# Fitting a minibinder to a GYD family protein

A leucine on one of the target's helices sat at the centre of this site, flanked by small alanines and threonines and contacted by all three helices of the binder. The target was a GYD family protein from Geodermatophilaceae, possibly a single domain of it, and the minibinder had 77 residues.

Target sequence: MPRFVIFFAYTPETWGRMVEQPGDRTAAVRASAEAVGARLEALYWMLGEADGMVVLEAPDAQTAAAVTLTSASTGTVRSLGTHQLFDQDELQSVLARVRAGRAAFQAPGT

Starting binder: MKSPEERDREIARQNRREERIFVGGLGGFSAAALAYLSSVFRSGVEDPEVRELQRELARRLLASVEAARERKRRAAS

A model of the two together, with the target as the first chain:
């Protein structure tokens, strides 16, 4: 199943609420992912422009986008980007297709 | 340092990207997933604490989901 990463940042208002009432963010994110057909693989927080990242298993990009838009539409977090991830086996499959395409390539006007 | 206005424009661009991907795949969601998403987007429309940038996004997403739900109901009849 494809994997995606979502980078996010909290609003100052959300930070304030979390300091006062931290809650179980992993359980909440897991429930949101499952409601749209995705599965939470990992959730980490970080220092810097992004405050955290979510790694999802999802059948397609539309499902990953649904998870992103769930939070973005409520104004509690800002999405900084959603990207499909490839493991090494998936990368090798992509590279094999590139090699096949190059072998068949005929430059325009030649 | 980005100004607040520059940051809002970036957020809006990212949201539009995600929206296009999501809307293009609406037919792939189950009725249960669409019902859940409708509920979430409606809450964003109705929440007085939501800023206008996010409220406009919620309105568009709600409309798209409701149209998809109607299409799915018609296809089932």
């Amino acid at each position: 199943m494809p994997r995606f990463v979502i980078f996010f940042a909290y609003t100052p208002e959300t930070w304030g609420r979390m300091v006062e009432q931290p809650g179980d963010r992993t359980a909440a994110v897991r429930a949101s992912a499952e409601a749209v057909g995705a599965r939470l693989e990992a959730l980490y927080w970080m220092l810097g422009e992004a405050d955290g990242m979510v790694v999802l298993e999802a059948p397609d990009a539309q499902t990953a986008a649904a998870v992103t838009l769930t939070s973005a539409s409520t104004g509690t977090v800002r999405s900084l980007g959603t990207h499909q991830l490839f493991d090494q086996d998936e990368l090798q499959s992509v590279l094999a297709r590139v090699r096949a395409g190059r072998a068949a390539f005929q430059a325009p006007g030649t | 340092m980005k100004s607040p206005e520059e940051r809002d424009r970036e957020i809006a661009r990212q949201n539009r990207r995600e929206e296009r991907i999501f809307v293009g795949g609406l037919g792939g969601f189950s009725a249960a997933a669409l019902a859940y998403l409708s509920s979430v987007f409606r809450s964003g429309v109705e929440d007085p604490e939501v800023r206008e940038l996010q409220r406009e996004l919620a309105r568009r997403l709600l409309a798209s989901v409701e149209a998809a739900r109607e299409r799915k109901r018609r296809a089932a009849s």

All structures were computed, and every verdict on binding was a prediction drawn from scoring a modelled interface. Each variant was built on and compared with the incumbent, the best design up to that point.

## Helix 1 and the central leucine

E19M replaced a binder glutamate that only grazed that leucine, target L69. It was predicted to diminish binding sharply, and the model could no longer place the binder with confidence. So light a contact did not explain the loss, though the glutamate's charge or polarity may have mattered.

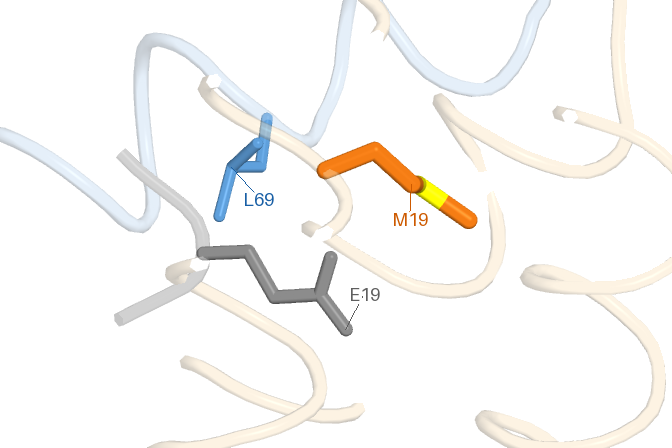
E19M overlaid on the incumbent's pose near L69, with the old side chain gray, the new one orange and target residues blue. Dashes in these pictures mark polar contacts in a single prediction; only those that persist from model to model count as bonds in the text.

G24A added a methyl group to a helix 1 position with no consistent target contact. The variant was about level with the incumbent by the score and was not kept. The alanine also stayed clear of the target, suggesting spare room there.

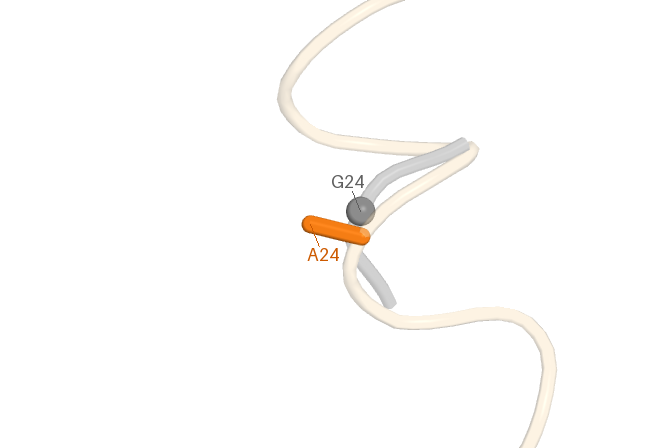
G24A, with no target residue near enough to draw.

## Helix 2 and the loop before it

L37A shortened a binder leucine that rested against target V36 and A66. The result was far inferior by the score, with no reliable pose. The leucine probably filled a hydrophobic space between two target helices that alanine could not reach.

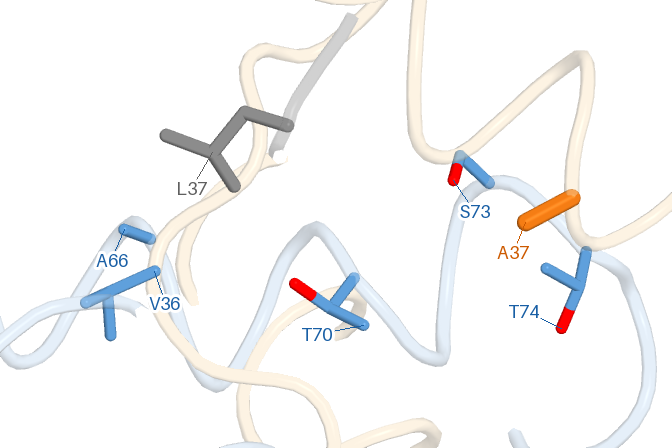
L37A overlaid on the incumbent's pose, with target V36, A66, T70, S73 and T74.

V40I enlarged the binder valine lying against target T70. Predicted binding was essentially unchanged, so valine stayed. Isoleucine met the same threonine, and its extra carbon apparently added little.

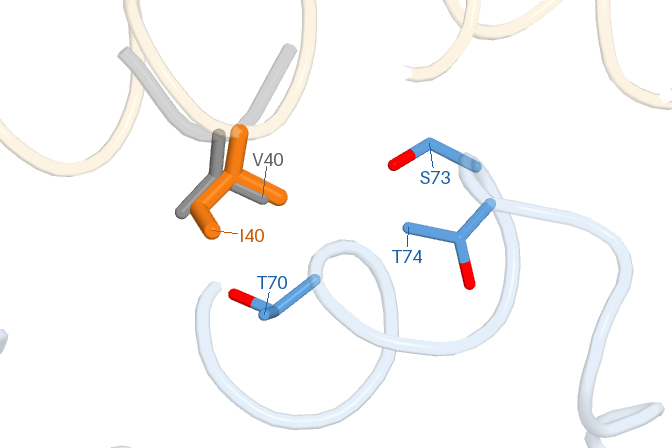
V40I beside target T70, S73 and T74.

F29E put a charge in place of the binder loop's phenylalanine, which covered target Q62, T63 and A66. This was predicted to diminish binding greatly, and no dependable pose emerged. A carboxylate is costly to bury and was likely a poor substitute for a broad ring.

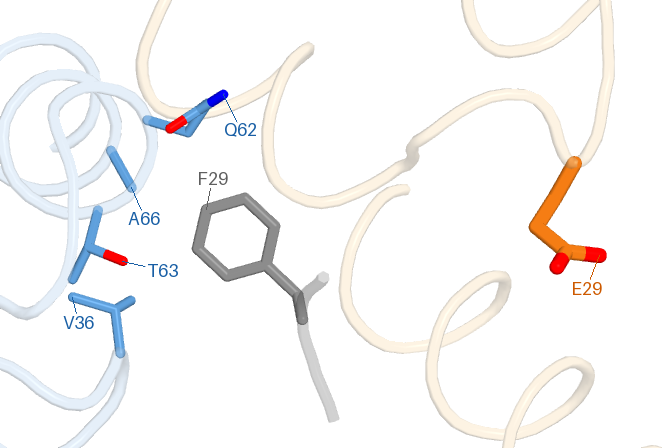
F29E overlaid on the incumbent's pose, with target V36, Q62, T63 and A66.

F29V exchanged the same ring over target Q62, T63 and A66 for a small hydrophobic side chain. It too was far inferior by the score and left the placement uncertain. Together, the two variants suggested that this position needed phenylalanine's reach and flat surface as well as its hydrophobicity.

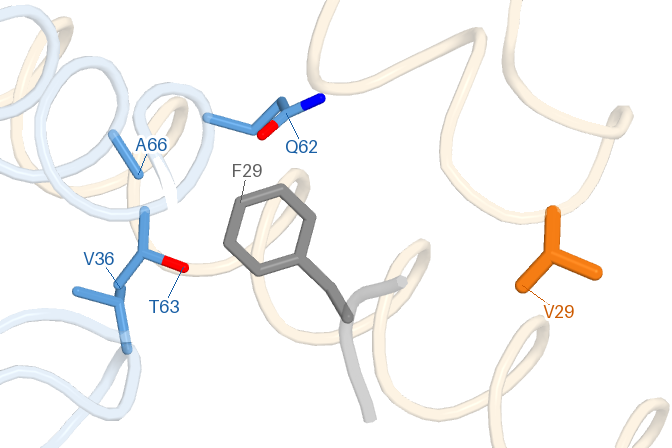
F29V overlaid on the incumbent's pose, with target V36, Q62, T63 and A66.

## Along helices 1 and 2

R7N removed a positive charge near the binder's N-terminus, where the arginine had no lasting target contact. The score hardly moved, and the edit was dropped. Asparagine found no regular partner either, as expected of a peripheral position.

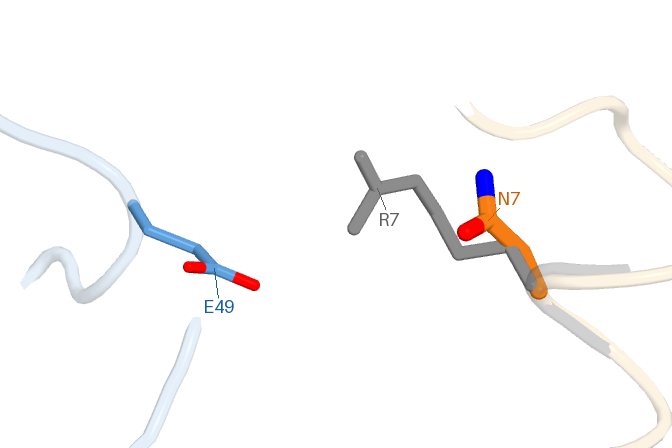
R7N with target E49.

N15Q lengthened a binder asparagine that brushed target L69 and A72. It was predicted to diminish binding. Glutamine kept only the light touch on A72. Binder I11 gained packing on target L80 and binder E18 a hydrogen bond to target S79, but binder E18 and F41 lost their packing on L69, and binder I21 its packing on target A65. The longer side chain may have nudged the binder off the central helix toward the neighbouring strand.

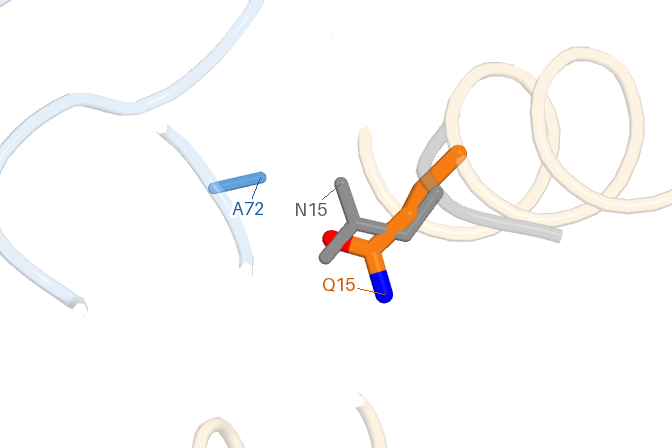
N15Q beside target A72.

A33L added bulk to a binder alanine that lightly touched target A35 and V36. By the score it was greatly inferior, and the complex had no trustworthy pose. The gap there was probably too narrow for leucine.

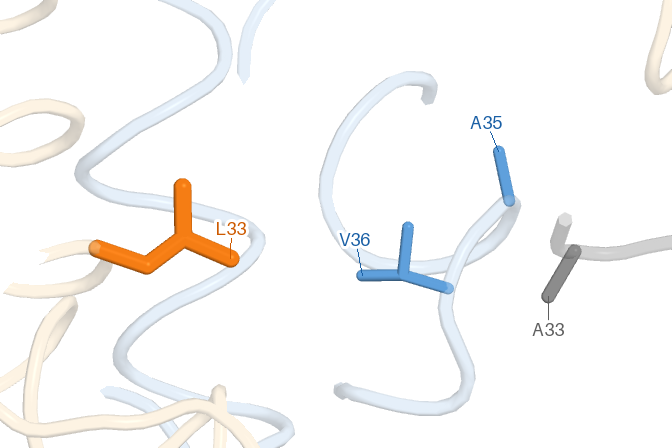
A33L overlaid on the incumbent's pose, with target A35 and V36.

I21F swapped in a ring for the binder isoleucine nestled against target A61, Q62 and A65. A large drop in binding was predicted. Phenylalanine only skimmed those three residues, so the rigid ring seemed unable to settle where the compact, branched side chain had fitted.

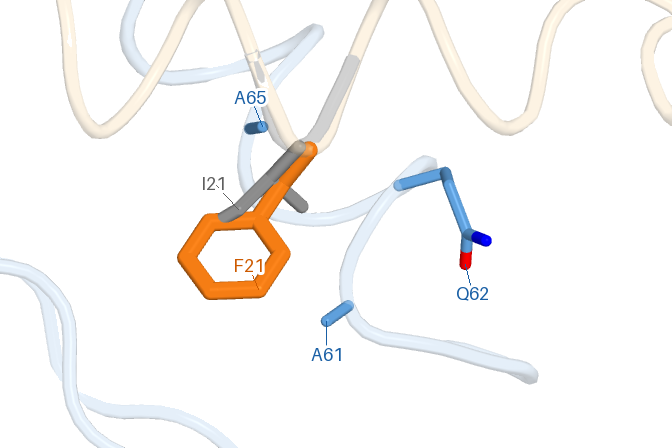
I21F beside target A61, Q62 and A65.

A32E placed a negative charge on binder helix 2, at an alanine without persistent target contact. It was predicted to boost binding, and this variant became the incumbent. Glutamate made no stable contact either, so direct interactions did not explain the gain. An effect on the helix or on overall charge was possible.

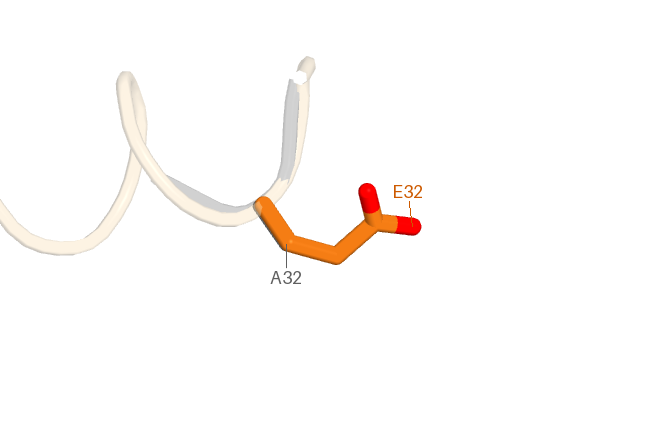
A32E, with no target residue within drawing distance.

E18R reversed the charge of a binder glutamate that lay against target T68 and L69 and hydrogen-bonded to target T82. The variant was inferior to the new incumbent by the score. Arginine retained the packing but bonded to target S79 instead, while binder L57 lost its contact with target S73. Glutamate's shorter reach and ability to accept a hydrogen bond likely suited T82 better.

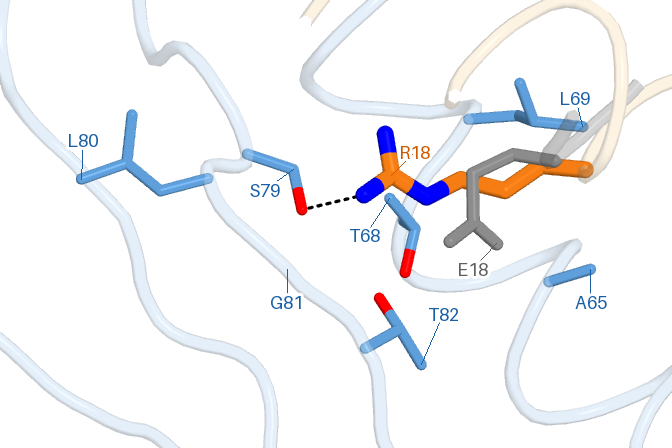
E18R among target A65, T68, L69, S79, L80, G81 and T82.

F22Y added a hydroxyl to the binder ring pressed against target A66 and L69. The edit was predicted to diminish binding. Tyrosine kept both contacts, but its polar tip gained no hydrogen bond to the target and may have been costly to bury in this nonpolar patch.

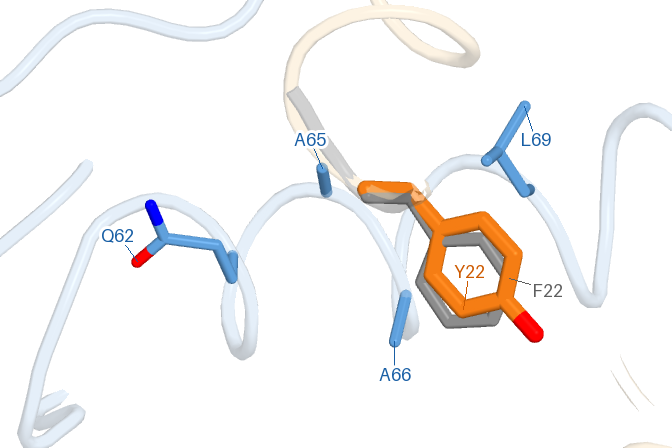
F22Y beside target Q62, A65, A66 and L69.

Y36N shrank a binder tyrosine that hydrogen-bonded to target S32 and leaned on target A35 and V36. It came out inferior by the score. Asparagine touched A35 and bonded to its backbone, and binder A33 now packed against target V36. These contacts apparently did not make up for losing the ring and the bond to S32.

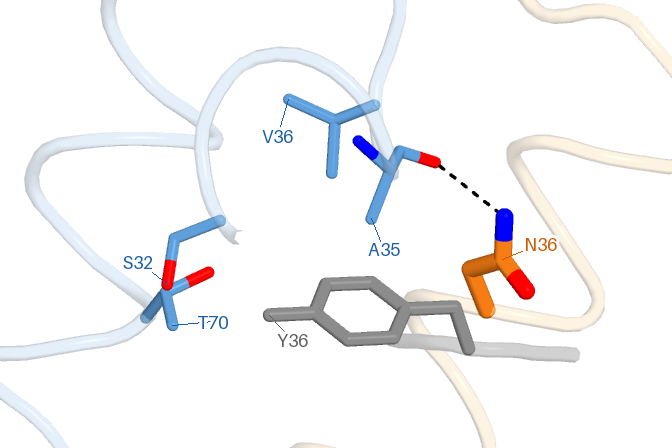
Y36N with target S32, A35, V36 and T70.

## Helix 3 and the end of the target helix

Q54N removed one methylene from a binder glutamine resting on target G75. This was predicted to boost binding, and the variant took over as incumbent, carrying A32E with it. Asparagine hydrogen-bonded to the backbone of target A72 and packed against T74 as well as G75, although binder L57 lost its contact with target S73. Backbone carbonyls at a helix's end often lack partners, and the shorter amide seemed well placed to supply one.

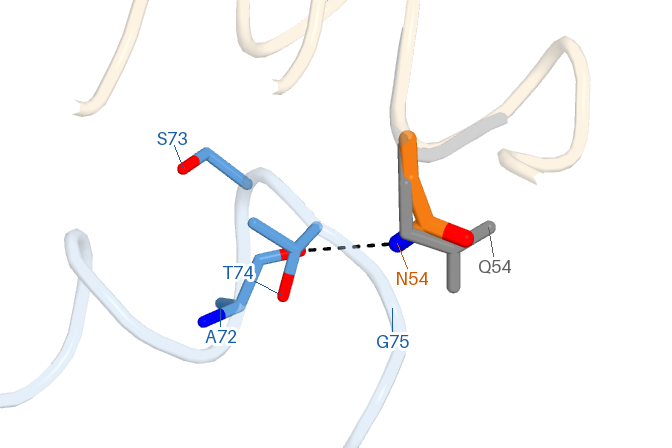
Q54N beside target A72, S73, T74 and G75.

E56D shortened an acidic residue on binder helix 3 that had no regular target contact. Predicted binding stayed about the same, and the incumbent stood. Aspartate kept the charge and likewise engaged nothing on the target.

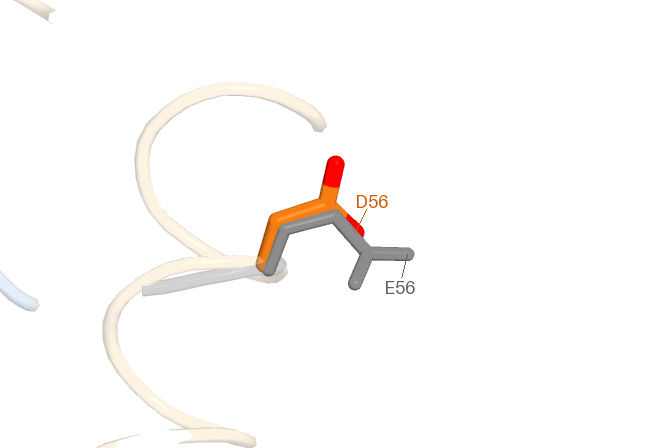
E56D, with no target residue close enough to show.

## The C-terminal part of helix 1

G25R introduced a long, charged side chain at a binder glycine that just reached target Q62. The variant was far inferior by the score and could not be positioned reliably. Glycine may have allowed a close approach, or a backbone shape near the loop, that arginine disrupted.

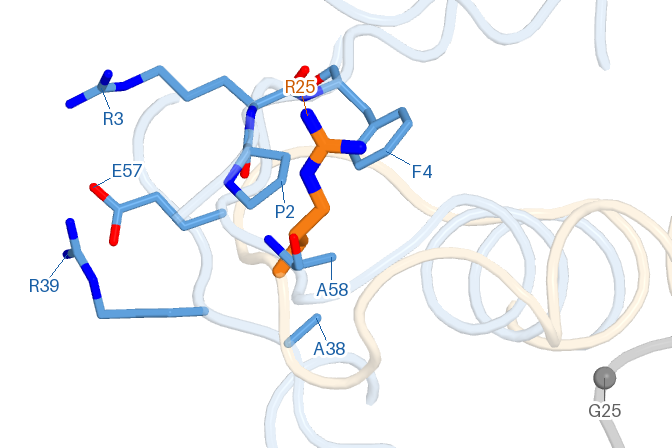
G25R overlaid on the incumbent's pose, with target P2, R3, F4, A38, R39, E57 and A58.

E19F put an aromatic ring in place of the binder glutamate at the fringe of target L69. It was predicted to diminish binding severely, with no credible pose. Methionine had fared similarly, which suggested a need for charge or polarity here, though the contacts did not show why.

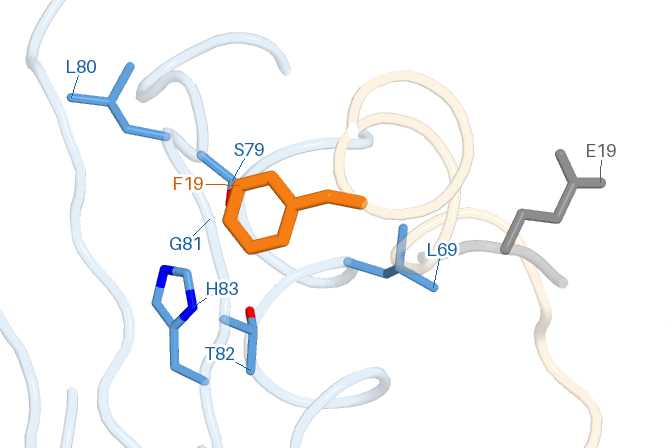
E19F overlaid on the incumbent's pose, with target L69, S79, L80, G81, T82 and H83.

## The whole interface

The best design carried A32E+Q54N. It was superior to the start by the score, and its interface was predicted with confidence.

Final binder: MKSPEERDREIARQNRREERIFVGGLGGFSAEALAYLSSVFRSGVEDPEVRELNRELARRLLASVEAARERKRRAAS

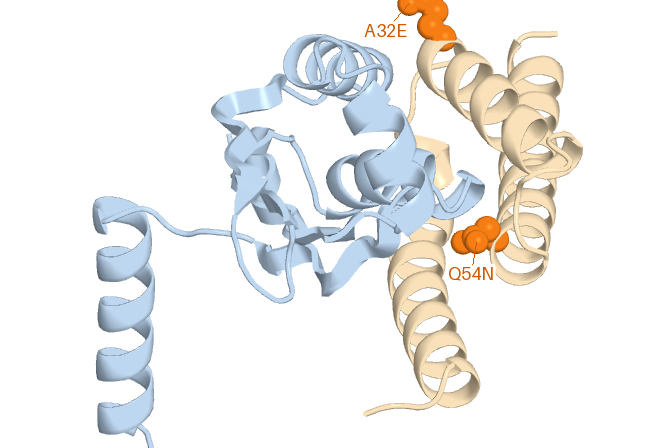
The final complex, with the target pale blue, the binder pale orange and the side chains that differ from the start as orange spheres.

The predictions favored a closely fitted hydrophobic core around target A65, A66 and L69. On the binder, that meant a branched I21, a hydroxyl-free ring at F22, a broad ring at F29 and leucine's reach at L37. Binder F41, L57 and L61 also contacted L69 but were never varied, while position 40 accepted valine or isoleucine.

Around the rim, the models preferred polar groups of particular lengths: binder E18 to target T82, binder Y36 to target S32, and binder N54 to the backbone of target A72. Glutamate was also favored at binder position 32, for unclear reasons, while the edits at binder positions 7, 24 and 56 made little difference.

The predictions argued against shrinking the core side chains, adding bulk at binder N15, I21, G25 or A33, reversing the charge of binder E18, or making binder E19 hydrophobic. Even positions that scarcely met the target could be among the least tolerant.